# Fitting a minibinder to the helices and strand of a DUF896 protein

A surface that mixes oily side chains, charged groups and an exposed strand edge makes competing demands on a binder. Nonpolar patches need shelter from water, while polar groups that lose their water need new partners. The site studied here, on a DUF896 domain-containing protein from Limosilactobacillus, poses that problem to an 87-residue minibinder.

Target sequence: MEKENEQDKLLKRINELAKKNKAEGLTADEKKEREQLRQQYLANFRAAFRSNLEHTKFYNQEGKEVTPEKLRQAQRKSGLRKD

Starting binder sequence: SAQEALKELIALVISFLKSKGKSSKKLEELYEKVLTKSLSAEEIIAIAIDVYEVFMEKLDDVDVKGMKAVSKDISKFFRNNFRMKSQ

All structures and binding effects here are computational estimates, which only experiments could confirm.

In the starting model, the binder's third and fourth helices lie against the target's helices and a loop, and its terminal strand pairs with a target strand. Each mutant carries several binder edits and is compared with the baseline, the best design up to that point.

## The helical face and the paired strands

What do L59Q, M67F and F78Y do together? The mutant comes out behind in the prediction. Binder Gln59 adds a backbone hydrogen bond with target Arg38, Phe67 meets the same target residues as the methionine (Tyr41, Leu42 and Phe45), and Tyr78 reaches target Phe49 as well as Phe58. Binder Ser86, however, loses its hydrogen bond to target Thr56, which may offset those additions.

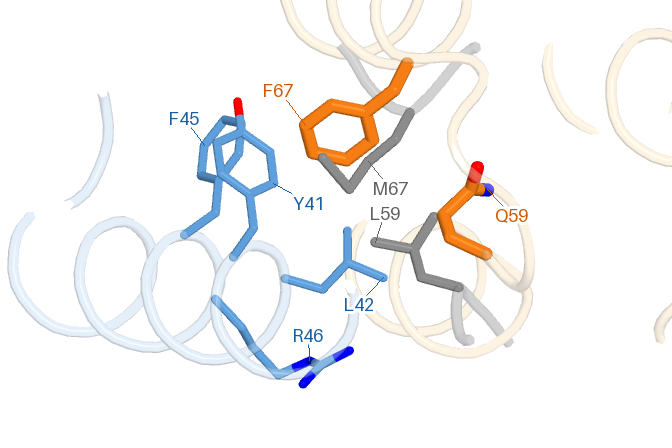
M67F and L59Q near target Tyr41, Leu42, Phe45 and Arg46, with old side chains gray, new ones orange and target residues blue. These views use one predicted model apiece and draw its polar contacts as dashes; the description keeps to bonds found in a majority of the models.

How does the binder fare with D60R in a loop and K68N in helix 4? The result is a predicted loss. Both positions only graze the target before and after, so the contacts offer little explanation. A positive charge near target Arg46 could be unfavorable, but its effect is not isolated.

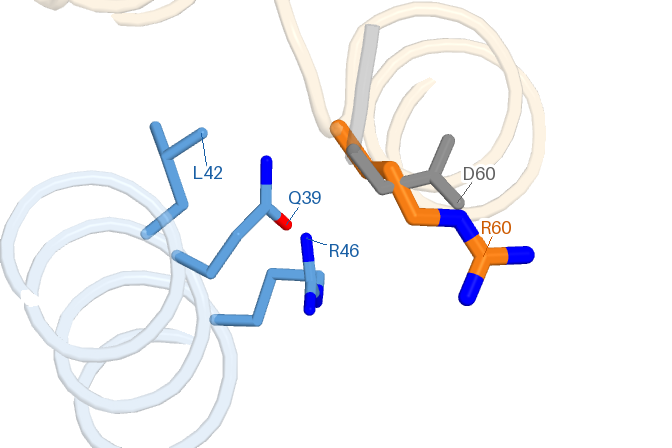
D60R beside target Gln39, Leu42 and Arg46.

What follows from A46S, M56I and R83M? The prediction is level, and the baseline stays. Binder Ser46 still touches target Pro68. Ile56 rests against target Phe45 and Arg46 without the methionine's backbone hydrogen bond to Arg46. On the strand, Met83 keeps the backbone pairing with target Tyr59 but drops the hydrogen bond to Gln61, suggesting that this bond is dispensable.

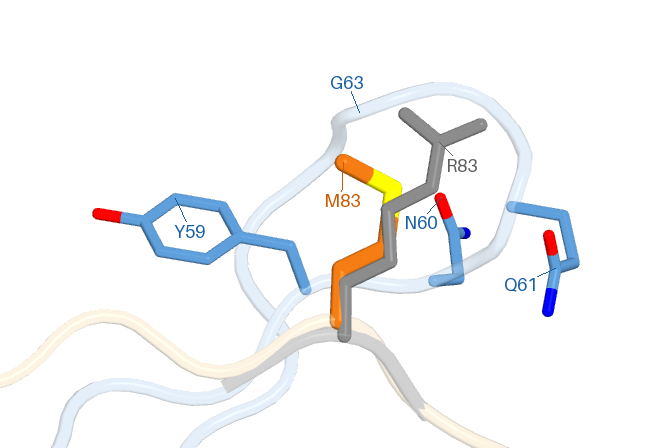
R83M with target Tyr59, Asn60, Gln61 and Gly63.

Where do Y52M, R83I and K85H leave the design? It comes out ahead in the prediction, and all three edits enter the baseline. Binder Met52 retains the contact with target Phe49, which Met56 now also touches, although Met67 leaves target Tyr41. Ile83 gives up the bond to target Gln61, but the strand pairing holds, and both Ile83 and His85 lie against target Tyr59. A strand-favoring isoleucine and a histidine ring plausibly suit this aromatic neighbor, though no single edit can take the credit.

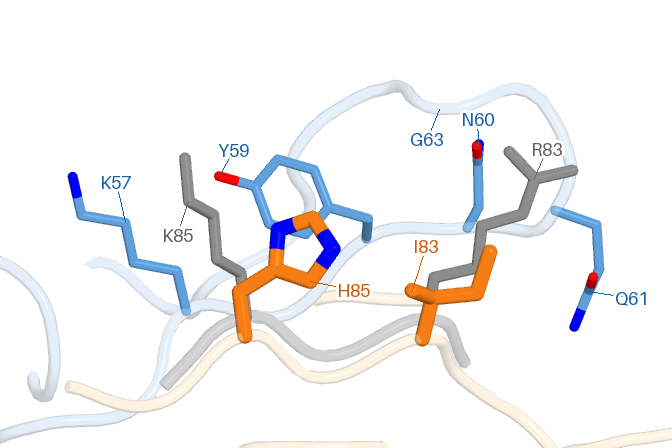
R83I and K85H along target Lys57, Tyr59, Asn60, Gln61 and Gly63.

## The target loop and the binder's connecting loops

What happens with E42Y, A46Y, D61N and K68E? This mutant falls behind in the prediction. Binder Tyr42 stays on target Val66 but cannot form the salt bridge that Glu42 makes with Arg72 in the baseline. Tyr46 extends from target Pro68 to Lys70, and Asn61 remains peripheral. Glu68 largely withdraws from target Tyr41 as binder Met67 returns there. The added rings may be too bulky for this loop.

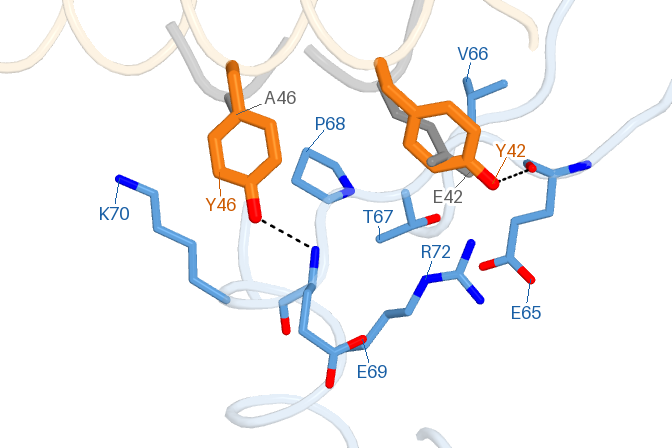
E42Y and A46Y facing target Glu65 through Lys70 and Arg72.

How do L59V, D63F, V64I and I83V compare with the baseline? They bring a predicted loss. Binder Ile64 adds target Ile14 to its Tyr41 contact, Val83 preserves the pairing with target Tyr59, and Val59 remains marginal. Phe63, like the aspartate, finds no lasting partner. An uncovered aromatic ring may be a cost, but the contacts leave the cause open.

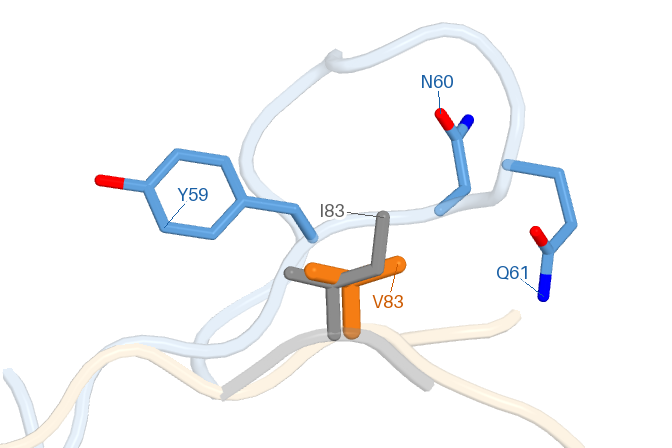
I83V next to target Tyr59, Asn60 and Gln61.

What is the effect of A46L, K68R and F82T? The predicted loss is large. Binder Leu46 still meets target Pro68, Arg68 trades target Tyr41 for a salt bridge with Asp8, and Thr82 touches target Phe58 instead of Val66. Other contacts disappear: binder Asp50 with target Lys70, Met56 with target Phe49, and Val64 with target Tyr41. Such scattered losses suggest that the binder sits differently.

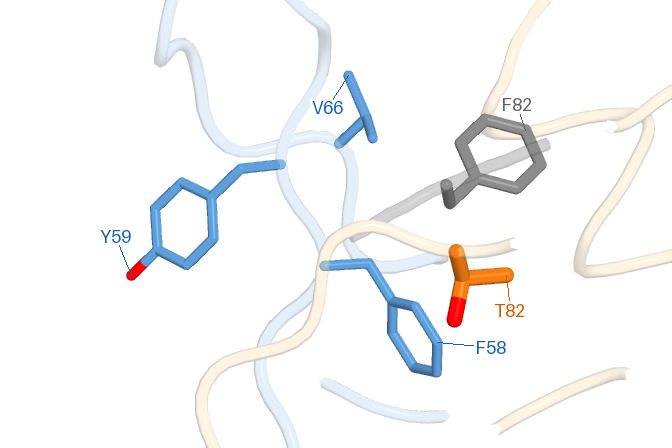
F82T near target Phe58, Tyr59 and Val66.

How does the combination E42P, D60G, M84L and S86H perform? It yields a predicted gain, and all four edits carry forward. Binder Pro42 keeps target Val66 without the Arg72 salt bridge, and Gly60 gives up a backbone hydrogen bond with target Gln39. Leu84 preserves the contacts with target Thr56 and Phe58, and binder Phe82 now reaches Phe58 too. His86 replaces serine's bond to target Thr56 with one to Asn52 and nestles against Asn52 and His55. Fuller coverage around the strand may outweigh the lost polar contacts.

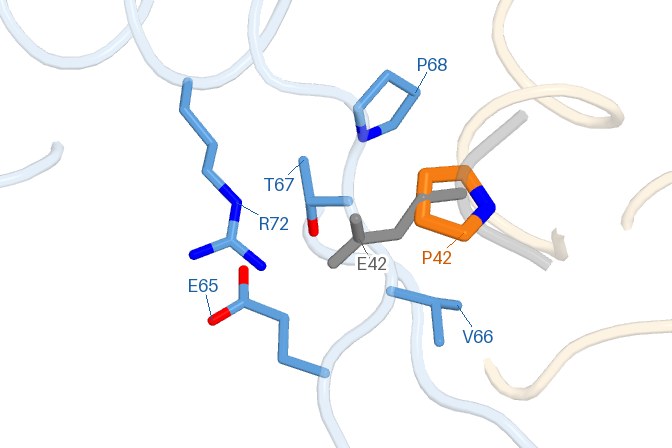
E42P beside target Glu65, Val66, Thr67, Pro68 and Arg72.

## Around the strand and the aromatic patch

What comes of P42F, M67Q, I83V and Q87M? The mutant trails the baseline in the prediction. Binder Met87 spreads over target His55, Lys57, Gln75, Leu80 and Arg81, and Phe42 adds target Thr67. Meanwhile the polar Gln67 loses target Leu42, and the shorter Val83 loses target Gln61. Hydrogen bonds from binder Met56 to target Arg46 and from His86 to target Asn52 also vanish. Extra contact at the tail apparently cannot compensate.

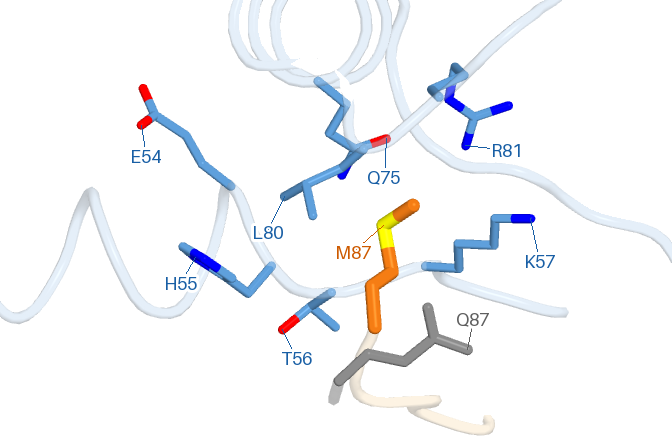
Q87M among target Glu54 through Lys57, Gln75, Leu80 and Arg81.

What about M52F with F82I? The design comes out far behind in the prediction, and its position on the target is too uncertain to assign contacts. In the baseline, binder Met52 touches target Phe45 and Phe49, while Phe82 spans target Phe58 and Val66. Stiffening the first side chain or shrinking the second could spoil the fit.

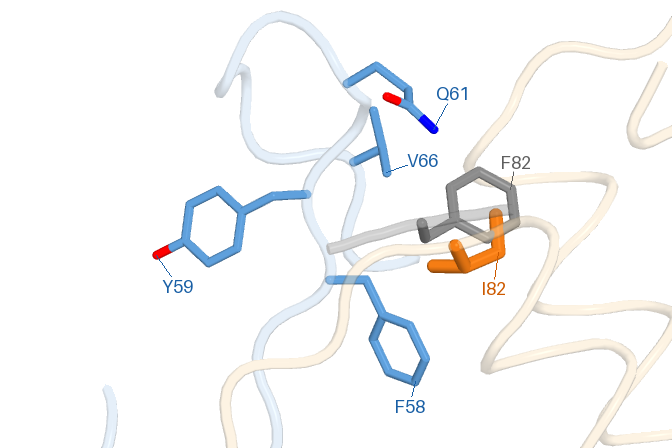
F82I, shown with target Phe58, Tyr59, Gln61 and Val66.

How does the binder respond to P42L and I83F? A large predicted loss follows. Binder Leu42 keeps target Val66. Phe83 retains its backbone bond to target Tyr59, but its side chain leaves that ring to lie against Asn60 and Gln61. Binder Ala46 loses target Pro68, while Met67 regains target Tyr41. Losing cover over Tyr59 may matter, though these shifts hardly explain so large a drop.

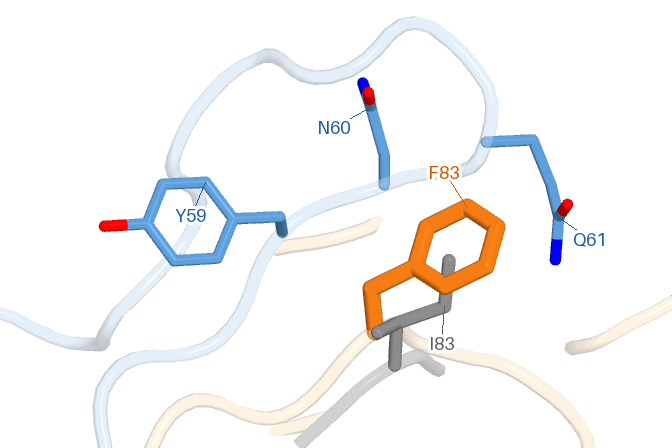
I83F with target Tyr59, Asn60 and Gln61.

## Helix 3 and its neighbors

What do P42T and E53D change? The prediction is about even, so neither edit is kept here. Binder Thr42 hydrogen-bonds to the backbone of target Val66 and touches Pro68, which binder Ala46 releases. Asp53 loses glutamate's salt bridge to target Arg50 and finds no stable replacement. New contacts, including binder Met52 with target Leu53 and Lys68 with target Phe45, may balance the losses.

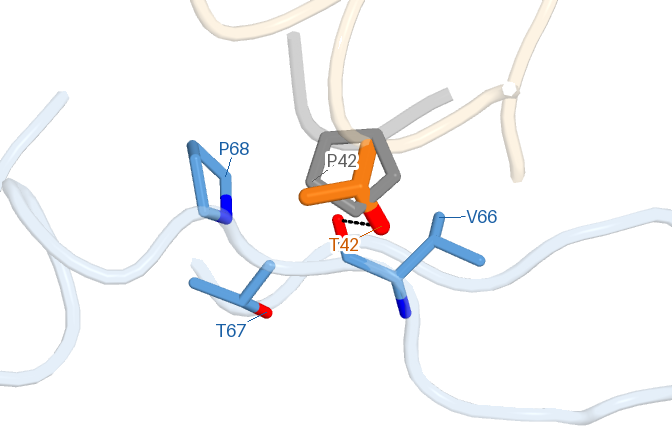
P42T against target Val66, Thr67 and Pro68.

Where do A41I, M52L and D61H place the mutant? It lands far behind in the prediction. Binder His61 replaces an aspartate uncomfortably close to target Glu35 and hydrogen-bonds to both Glu35 and Gln39. Yet Leu52 keeps only target Phe49, losing Phe45, and with the larger Ile41 on target Val66, binder Phe82 no longer touches that valine. The nonpolar fit seems to count for more than the improved loop chemistry.

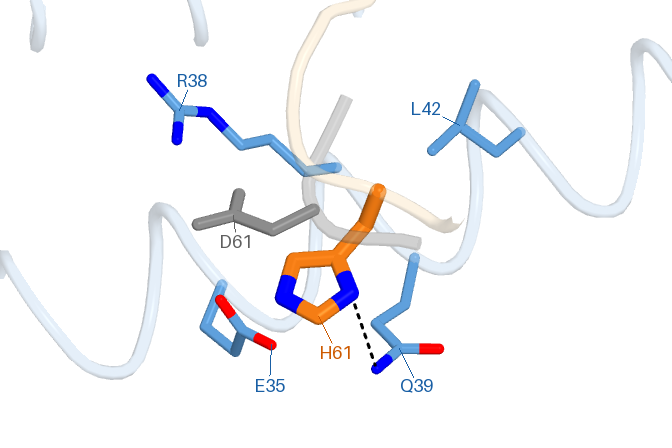
D61H near target Glu35, Arg38, Gln39 and Leu42.

What results from I49F, E57L and F82L? The outcome is a large predicted loss, with no dependable model of the bound arrangement. In the baseline, binder Ile49 fits against target Leu53 and Leu71, Phe82 covers target Phe58 and Val66, and Glu57 only brushes target Arg46. Crowding at 49 or lost ring surface at 82 could be responsible.

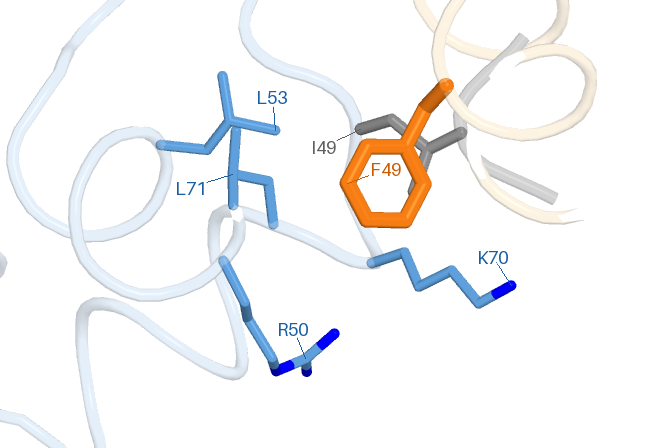
I49F, shown with target Arg50, Leu53, Lys70 and Leu71.

## Side-chain shape across the interface

How do N81L and L84I fare? They come out behind in the prediction. Binder position 81 scarcely meets target Gln61 with either side chain. Ile84 keeps target Phe58 but loses Thr56, which both leucine and methionine reach, perhaps because isoleucine branches closer to the backbone. Binder Asp61 moves away from target Glu35, without rescuing the mutant.

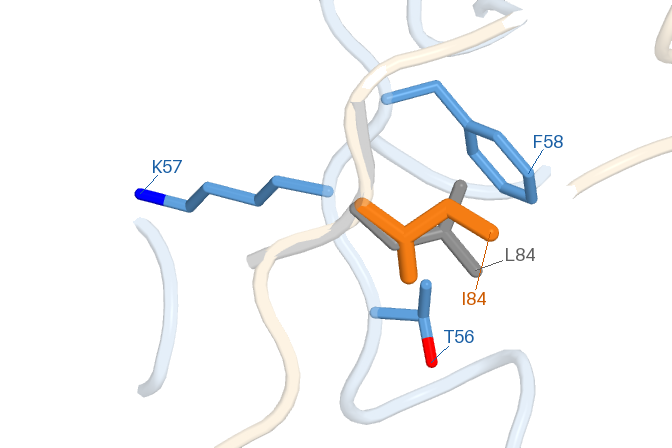
L84I beside target Thr56, Lys57 and Phe58.

What does P42A do alongside V62I? The prediction is essentially unchanged, and the baseline stands. Binder Ala42 only skims target Val66 and Pro68. Ile62 exchanges a backbone hydrogen bond with target Arg38 for side-chain contact with Arg38 and Leu42. These changes may cancel, or each may matter little.

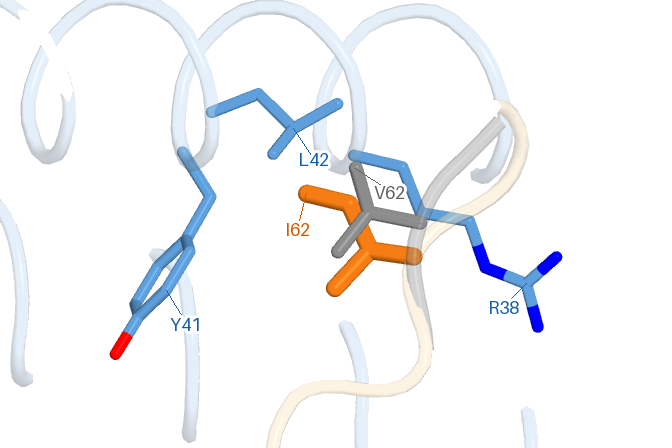
V62I with target Arg38, Tyr41 and Leu42.

What happens under A41F, I45V and F78Y? The predicted loss is a large one. Binder Phe41 reaches target Asn60 as well as Val66, while the shorter Val45 keeps target Phe58 and Pro68 but loses Val66. Tyr78 stays against target Phe58, bringing a hydroxyl into oily surroundings. Redistributing bulk around Val66 may disturb a close fit.

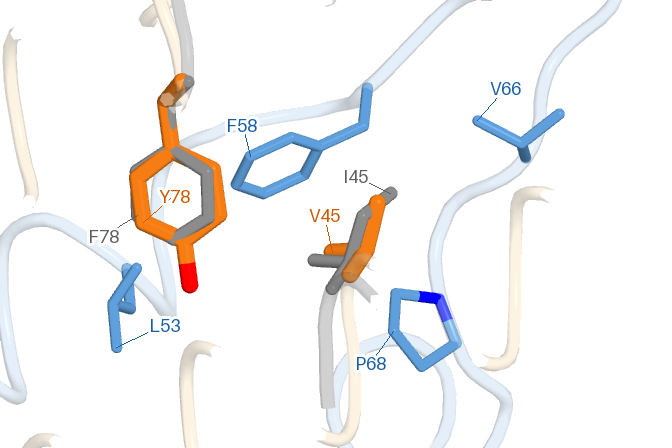
I45V and F78Y near target Leu53, Phe58, Val66 and Pro68.

How does E53D fare when paired with M56L? The mutant comes out ahead in the prediction and becomes the baseline. Binder Asp53 switches from glutamate's partner, target Arg50, to a salt bridge and backbone hydrogen bond with Arg46. Leu56 lies against target Phe45 and Arg46, giving up Phe49 and its own bond to Arg46. Binder Ile74 picks up target Phe49, Met67 regains target Tyr41, and Pro42 takes over target Pro68 from Ala46. Since E53D gives no predicted gain alongside P42T, its value may depend on its neighbors.

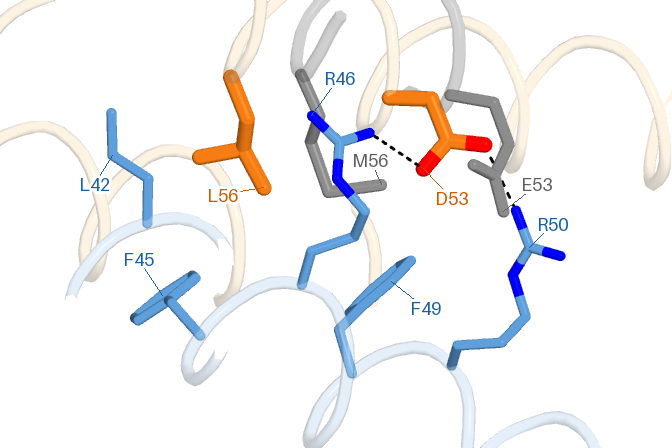
M56L and E53D facing target Leu42, Phe45, Arg46, Phe49 and Arg50.

## The assembled interface

The best design carries E42P, Y52M, E53D, M56L, D60G, R83I, M84L, K85H and S86H. It comes out far ahead of the start in the prediction, with a confidently modelled interface.

Final binder sequence: SAQEALKELIALVISFLKSKGKSSKKLEELYEKVLTKSLSAPEIIAIAIDVMDVFLEKLGDVDVKGMKAVSKDISKFFRNNFILHHQ

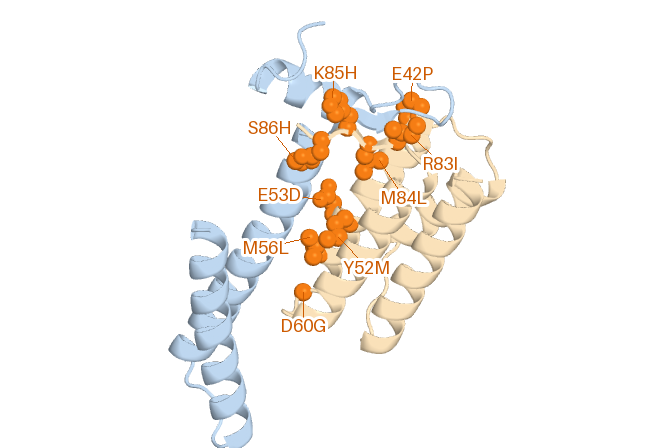
The final complex, with the target pale blue, the binder pale orange and side chains that differ from the start as orange spheres.

The predictions favor closely fitted nonpolar side chains, although grouped edits make each position's preference an inference. Binder Met52, Leu56, Val64, Met67 and Ile74 cover the target's helical patch of Tyr41, Leu42, Phe45 and Phe49. Binder Ala41, Pro42, Ile45, Ile49, Phe78 and Phe82 cover target Leu53, Phe58, Val66, Pro68 and Leu71. Acidic binder residues at 50, 53 and 61 meet target Lys70, Arg46 and Arg38, respectively.

Along the strand, the favored design pairs the backbone of binder residues 83, 85 and 87 with target Tyr59, Lys57 and His55. Binder Ile83 and His85 flank target Tyr59, Leu84 reaches target Thr56 and Phe58, and His86 hydrogen-bonds to target Asn52.

The predictions discourage bulky side chains at binder positions 41, 42 and 46, aromatic rings at 49 and 83, tyrosine at 78, and replacement of Met52, Met67 or Phe82. Above all, they favor preserving the central nonpolar fit over adding contacts at its edges.